Substitutions in a minibinder against Moraxella LolB

The target, the outer-membrane lipoprotein LolB from Moraxella: MKFTRPLILALVATGSLTACQTLPKTAPVINEQTYDDVLRFAITGKIGITTNTANGKQAGSAFYNWGQEDERFAIDLTGAFGMGATQIRYDGQQATLTNDKGEIQADSPEALLQKATGWHAPISHLPHWIVGKTAQGDTDSQQDEQGRLTQSTNDDWTASFEYPKNSPRPSRLVIHHTDGHHVVMTIVYPN

The starting design, an 87-residue helical minibinder: SEEDELMEEQVNLFVKQVGEEMEDEMEKHFKDMENKMKGHPEMHEFYKEMGKYLKKYRKGSKEEKKEIFRKMLKLDEEAIAAKAAAQ

The predicted pose of the binder on its target:
Amino acid sequence: MKFTRPLILALVATGSLTACQTLPKTAPVINEQTYDDVLRFAITGKIGITTNTANGKQAGSAFYNWGQEDERFAIDLTGAFGMGATQIRYDGQQATLTNDKGEIQADSPEALLQKATGWHAPISHLPHWIVGKTAQGDTDSQQDEQGRLTQSTNDDWTASFEYPKNSPRPSRLVIHHTDGHHVVMTIVYPN
Amino acid sequence: SEEDELMEEQVNLFVKQVGEEMEDEMEKHFKDMENKMKGHPEMHEFYKEMGKYLKKYRKGSKEEKKEIFRKMLKLDEEAIAAKAAAQ
């Protein structure tokens, strides 16, 4: 019976660990008006993923809270109907993923992502794209007439950026991988 | 839109790949959340309704399952949007 992977991917994959509720939720809102500082933000939104793997097509979505400060972050994911709660943390030295099935650890966000999904992605560079900036190593960057980043590529990932009228910050990212992974992310800055 | 395409793909794959074990887990989750949310009328009613939809889903044909699950996902999205707008 092939049943847990589709729901886990419907809830943003790999909830194969038994989660413990003892891990404190890191406050995702750094409400000191630090949006113009280096990689400091607090956002919410929805992320949807479609992936074409050797084992077939998979798709899922989740709502998220994401707090970032430089390289450190705290992300809370909740799948549909509040199912599959997942906490992802990086303190600058250790990355962890915790859900109802347990916890996995890695030395970096990239290693954690590979452990959890098998994906190779420069996930530590994603926060730059979230705030509408290029990451180190980006290629093929494009801008609109207002000078805002509209497309950028890093490794095998290419992002398109959508903006509210006259905002320097994206409200939506569409990200494609050459192997056919597709990510759509909405971005909301709370007041 | 790309969000709508993602939802349809999610619906199709869920109905194709998900069986009774996951349906049992969802039923337990909806009941547990209904009980936990008794002090929160809007969320209490939401989980009560999700439980009713899941019961209909489990009895439905393949096409009825898709319709029901799509509705459940849209209601979930609306509930989250309504909560955000109230803040």

The site had two parts. Binder helix 1 lay across the target's strands, with L6 against target G48 and V184, L13 against target K57, Q58 and A59, and E2, E3, E9 and Q10 making polar contacts. Helices 2 to 4 enclosed F81, a target loop residue, in a pocket formed by binder M26, H29, F30, Y47, M50, F69, M72, L73 and D76. Further along helix 4, E77 paired with target K46 and I80 rested on target F63.

All structures and binding effects described here were computed, and none was measured in a laboratory. Each step altered the parent, meaning the best design up to that point.

1. The predicted effect of L6E/M72R was a large drop in target engagement. In the parent, binder L6 had covered target G48 and V184, and binder M72 had touched target F81. The variant could not be placed reliably, so its contacts were unknown. Burying charges in nonpolar surroundings is usually costly, but the loss could not be assigned to either substitution alone.

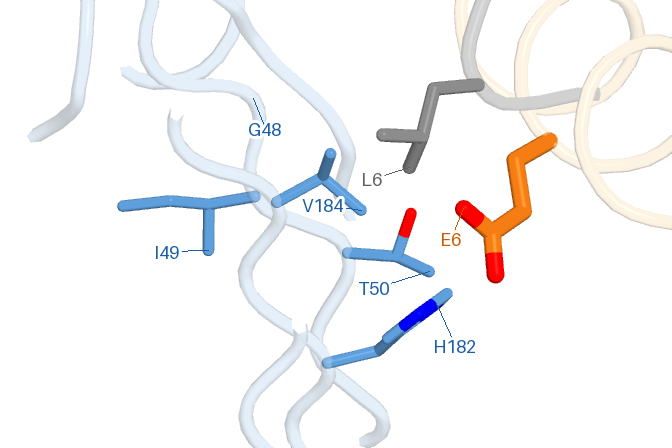
L6E laid onto the parent's pose, with the old side chain gray, the new one orange, and target G48, I49, T50, H182 and V184 blue. The close-ups each come from a single predicted structure, whose polar contacts are dashed; the text follows the consensus of the predictions, so the two can differ.

2. Next came M72I alone, which gave a far looser predicted binder than the parent. Again no trustworthy pose emerged to compare with the old contact between binder M72 and target F81. Isoleucine is also hydrophobic, but it branches near the backbone and lacks methionine's flexible reach, so the result suggested that shape mattered here.

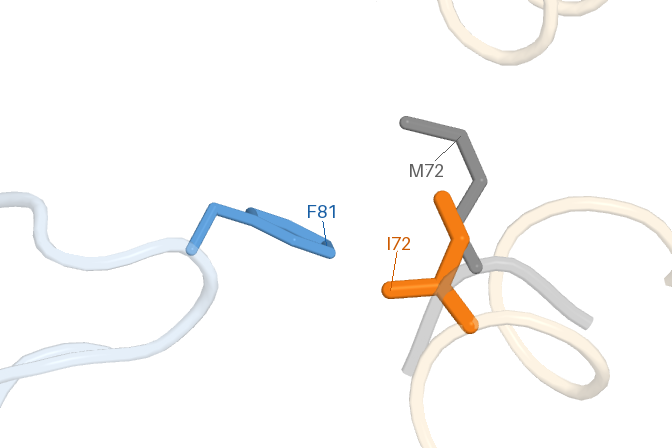
M72I laid onto the parent's pose, beside target F81.

3. With L13D/M72Q, binding was expected to fall far below that of the parent. Binder L13 had lain along target K57, Q58 and A59, and binder M72 against target F81, but the variant's position was too uncertain to read. A polar amide in the pocket might have been enough to explain the loss, leaving the effect of aspartate at position 13 unresolved.

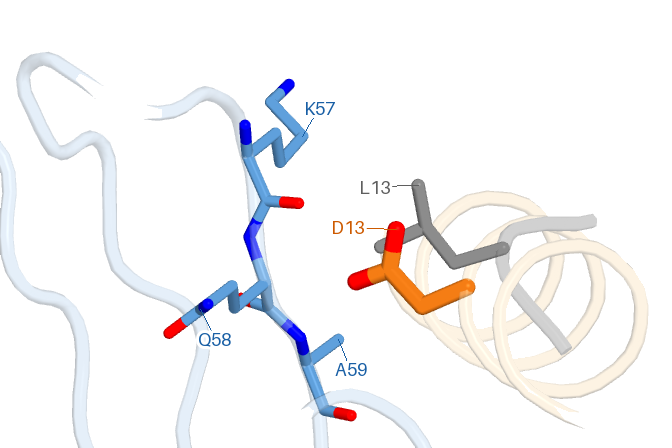
L13D laid onto the parent's pose, with target K57, Q58 and A59.

4. When I80Y was assessed, it outperformed the parent in the prediction and was carried forward. Binder Y80 packed against target F63, as the isoleucine had, and its larger aromatic ring plausibly made a better partner for phenylalanine. Helix 1 also gained contacts, binder E2 with target V174 and binder Q10 with target G60, so the benefit may have extended beyond the substituted position.

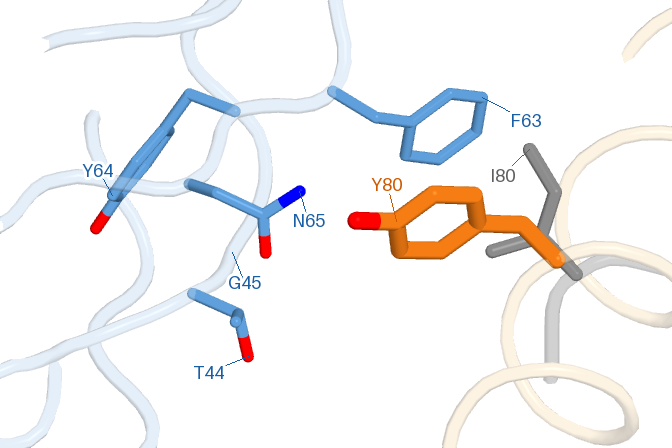
I80Y with target T44, G45, F63, Y64 and N65.

5. The predicted affinity of E9N roughly equalled that of the parent, which was retained. Binder E9 had packed against target T50 and K57, hydrogen bonding to the first and forming a salt bridge with the second. The shorter, neutral asparagine kept only the hydrogen bond, while binder L6 gained a contact with target T50. The salt bridge therefore seemed dispensable.

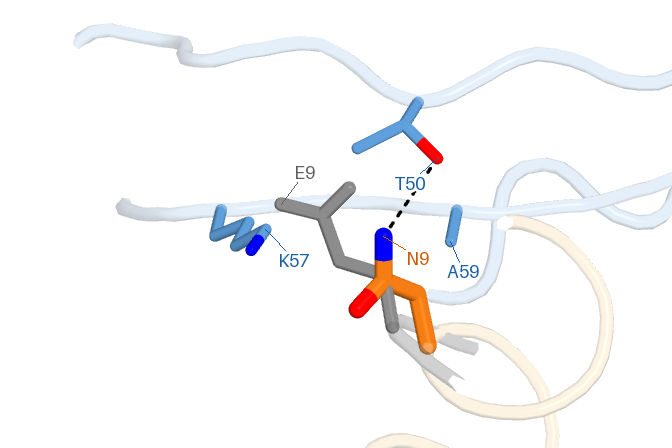
E9N with target T50, K57 and A59.

6. In the M72I variant, now built on the parent carrying Y80, the modelled interaction was greatly weakened. This time the contacts could be read. Binder I72 still touched target F81, but binder Y47 no longer packed against that residue, and binder E9 lost its hydrogen bond to target T50. The branched side chain may have changed how the ring sat in the pocket: keeping a contact is not the same as keeping a fit.

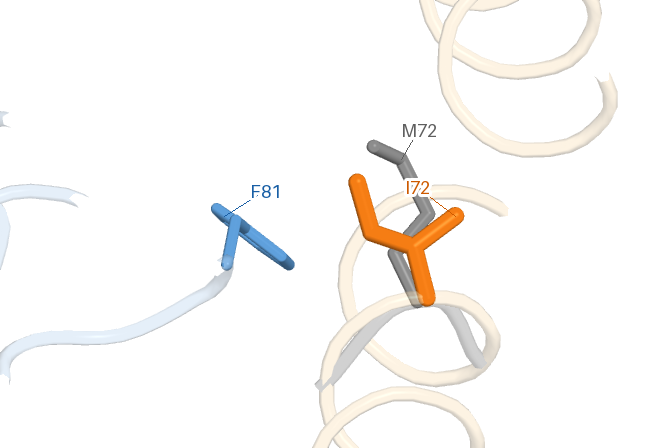
M72I beside target F81.

7. The computed effect of L73W was reduced engagement of the target. Binder L73 had lined the pocket around target F81, whereas the tryptophan lay against target K46 and S61, and the pose shifted. Binder F14 reached target F81 and binder Q10 bonded to the backbone of target G60. However, binder E3 stopped packing against target R172, and binder E2 left target V174 and H182 to sit near the like-charged target E162. The indole was probably too bulky for leucine's place.

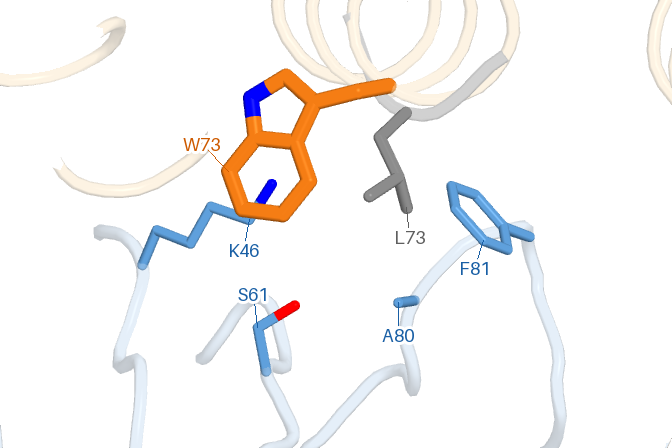
L73W with target K46, S61, A80 and F81.

8. D76L was evaluated next and gave a much looser predicted binder. Binder D76 had touched target A80 and F81 and hydrogen bonded to the F81 backbone. Leucine kept the packing and added target L17 and F63, but its side chain could not make the bond. Among other changes, binder Y47 stopped packing against target F81. Extra nonpolar contact apparently could not replace a polar link that helped position the loop.

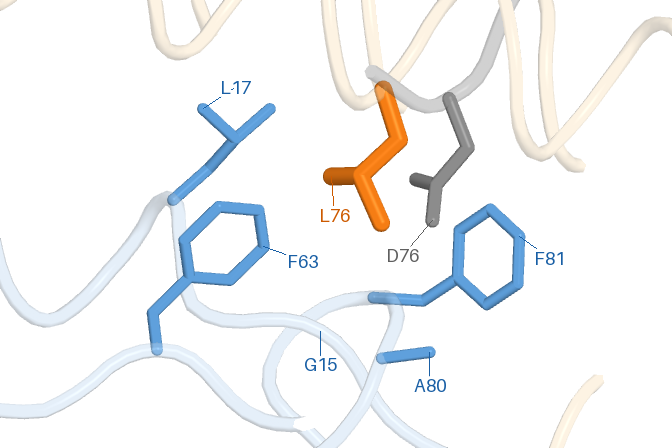
D76L with target G15, L17, F63, A80 and F81.

9. With E2D, binding was expected to stay about level, and the parent was kept. Like glutamate, binder D2 touched target V174 and hydrogen bonded to target H182. It added packing against that histidine and a salt bridge with target R172, while binder E9 lost its hydrogen bond to target T50. These gains and losses may have cancelled.

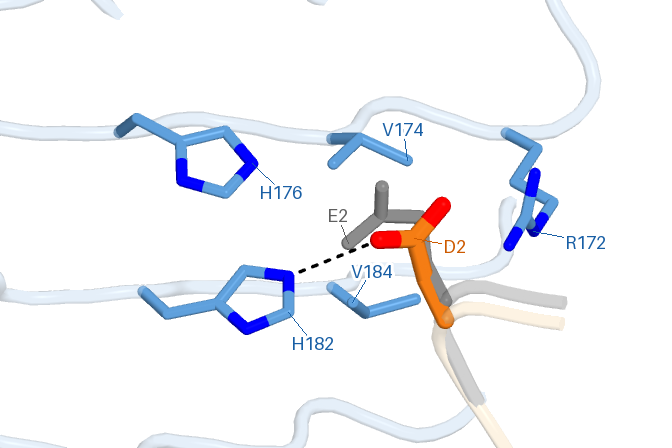
E2D with target R172, V174, H176, H182 and V184.

10. On assessment, Y53L/E77D outperformed the parent in predicted binding, and both substitutions were carried forward. Binder position 53 had no lasting contact with the target before or after, and binder D77 kept the salt bridge that E77 had made with target K46. Binder Y47 lost its packing against target F81. The contacts did not explain the improvement, and neither substitution was tested alone.

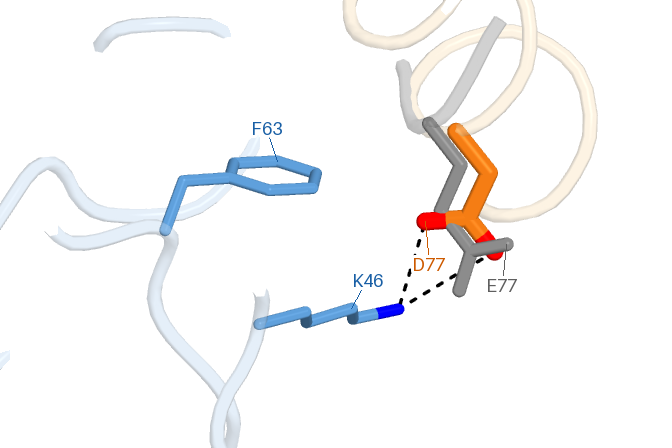
E77D with target K46 and F63.

11. The affinity computed for E2D on this new parent was about equal to the parent's, so glutamate stayed. Binder D2 preserved the contacts with target V174 and H182, added one with target V184, and again formed a salt bridge with target R172. Ion pairs near a protein's surface compete with water, which may be why this one brought no clear benefit.

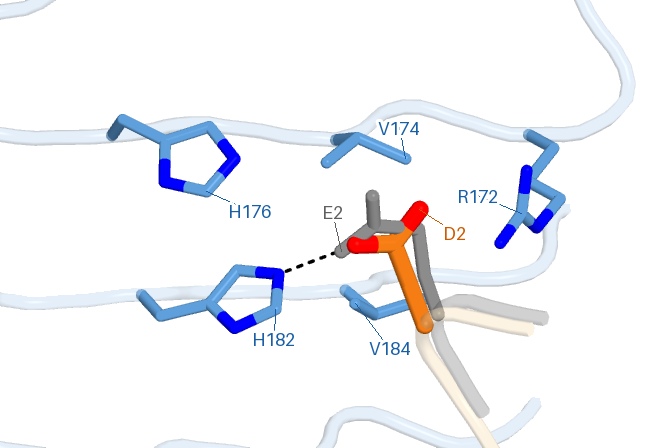
E2D among target R172, V174, H176, H182 and V184.

12. In the Y80V/Q87M variant, the predicted interaction was weakened. In this parent, binder Y80 had packed against target L23 and F63 and hydrogen bonded to the backbone of target G45, whereas valine reached only F63. Binder Q87 had merely grazed target L23 and K25, and methionine found no consistent partner. Losing the tyrosine was the likelier cause, in keeping with step 4, although the two substitutions were not separated.

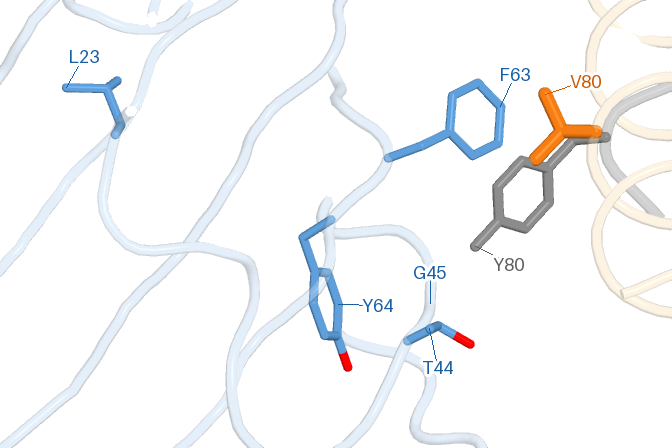
Y80V with target L23, T44, G45, F63 and Y64.

13. The predicted effect of L13N was improved target engagement, and this variant became the parent. Leucine had simply rested on target K57, Q58 and A59. Binder N13 kept the Q58 contact and hydrogen bonded to the backbone of the other two. An amide can both donate and accept hydrogen bonds, which probably suited this stretch of strand. Binder Q17 also bonded to target Q58, and binder Y47 regained its packing against target F81. In exchange, binder L6 lost target H182 and V184, and binder E9 lost its salt bridge with target K57.

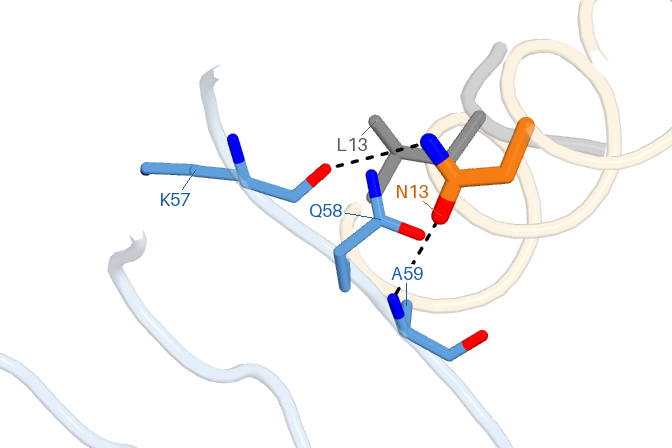
L13N with target K57, Q58 and A59.

14. F69Y came next and was predicted to bind about as tightly as the parent, which stayed in place. Both phenylalanine and tyrosine at binder position 69 packed against target F81. The added hydroxyl seemed to be accommodated without contributing a new interaction.

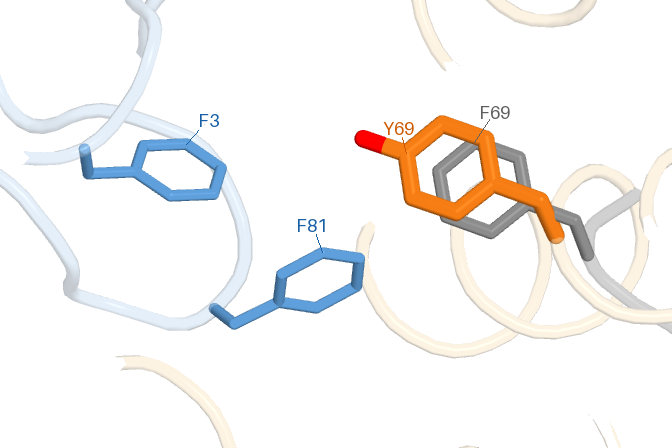
F69Y with target F3 and F81.

15. With F30Y, binding was expected to decrease sharply. Binder Y30 still touched target F81, as the phenylalanine had, but binder Y47 lost both its packing against that residue and its hydrogen bond to the F81 backbone. The same hydroxyl that was tolerated at position 69 may have crowded the pocket here, or been buried without a partner.

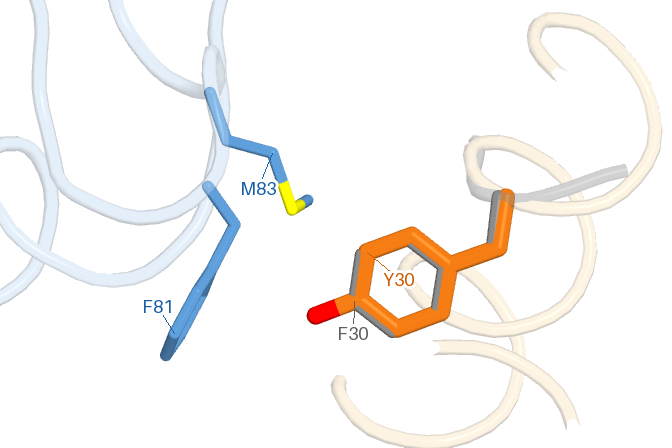
F30Y with target F81 and M83, the parent laid onto the variant's pose.

16. When E25Y was assessed, it performed like the parent in the prediction and was not adopted. Binder E25 had only brushed target M83, while the tyrosine packed against it. That contact lay outside the pocket proper and apparently added little.

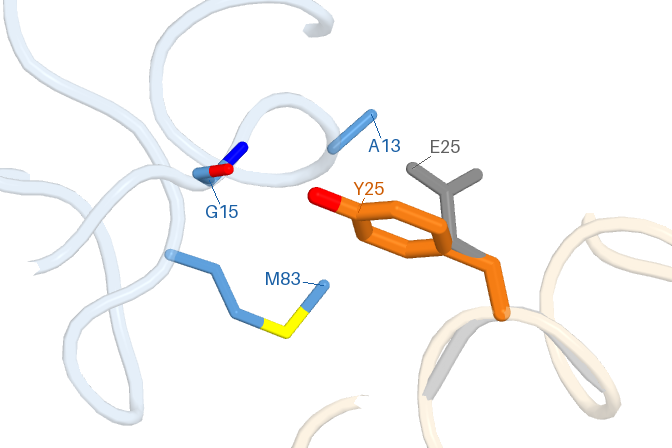
E25Y with target A13, G15 and M83, the parent laid onto the variant's pose.

The best design overall came from step 13 and carried L13N/Y53L/E77D/I80Y. Its predicted binding ranked far above that of the starting design, and its interface was modelled with confidence.

Its sequence: SEEDELMEEQVNNFVKQVGEEMEDEMEKHFKDMENKMKGHPEMHEFYKEMGKLLKKYRKGSKEEKKEIFRKMLKLDDEAYAAKAAAQ

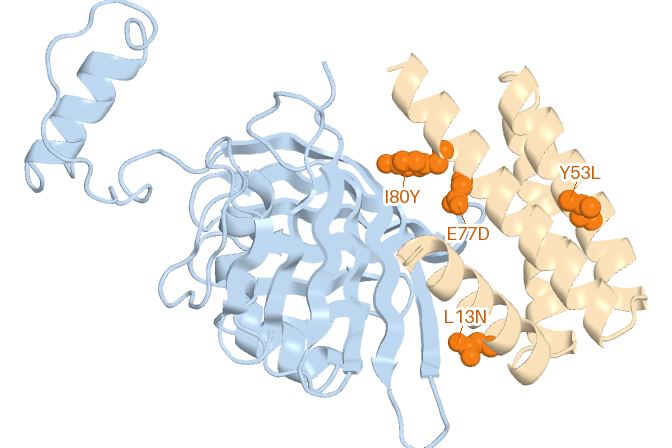
The whole final complex, with the target pale blue, the binder pale orange, and side chains that differ from the start as orange spheres.

The predictions favored a closely fitted pocket for target F81, lined by the hydrophobic binder residues M26, F30, M50, F69, M72 and L73, with H29, Y47 and D76 hydrogen bonding to the loop's backbone. Among the pocket positions tested, they preferred flexible methionine at 72, phenylalanine at 30, leucine at 73 and aspartate at 76, while 69 accepted phenylalanine or tyrosine.

On the strands, they favored side chains that combined packing with bonds to the target's backbone: tyrosine at binder position 80, for target F63 and G45, and asparagine at 13, for target K57 to A59. Binder L6 covered target G48 and I49, and the acidic binder residues E3 and D77 paired with target R172 and K46, although D77 was favored only in company with L53. Extra contacts from binder positions 2 and 25 brought no clear predicted gain. The changes to avoid, by these predictions, lay chiefly around target F81: branching at binder position 72, and probably charge or polarity there too, a hydroxyl at 30, a bulky ring at 73, and loss of the hydrogen bond at 76.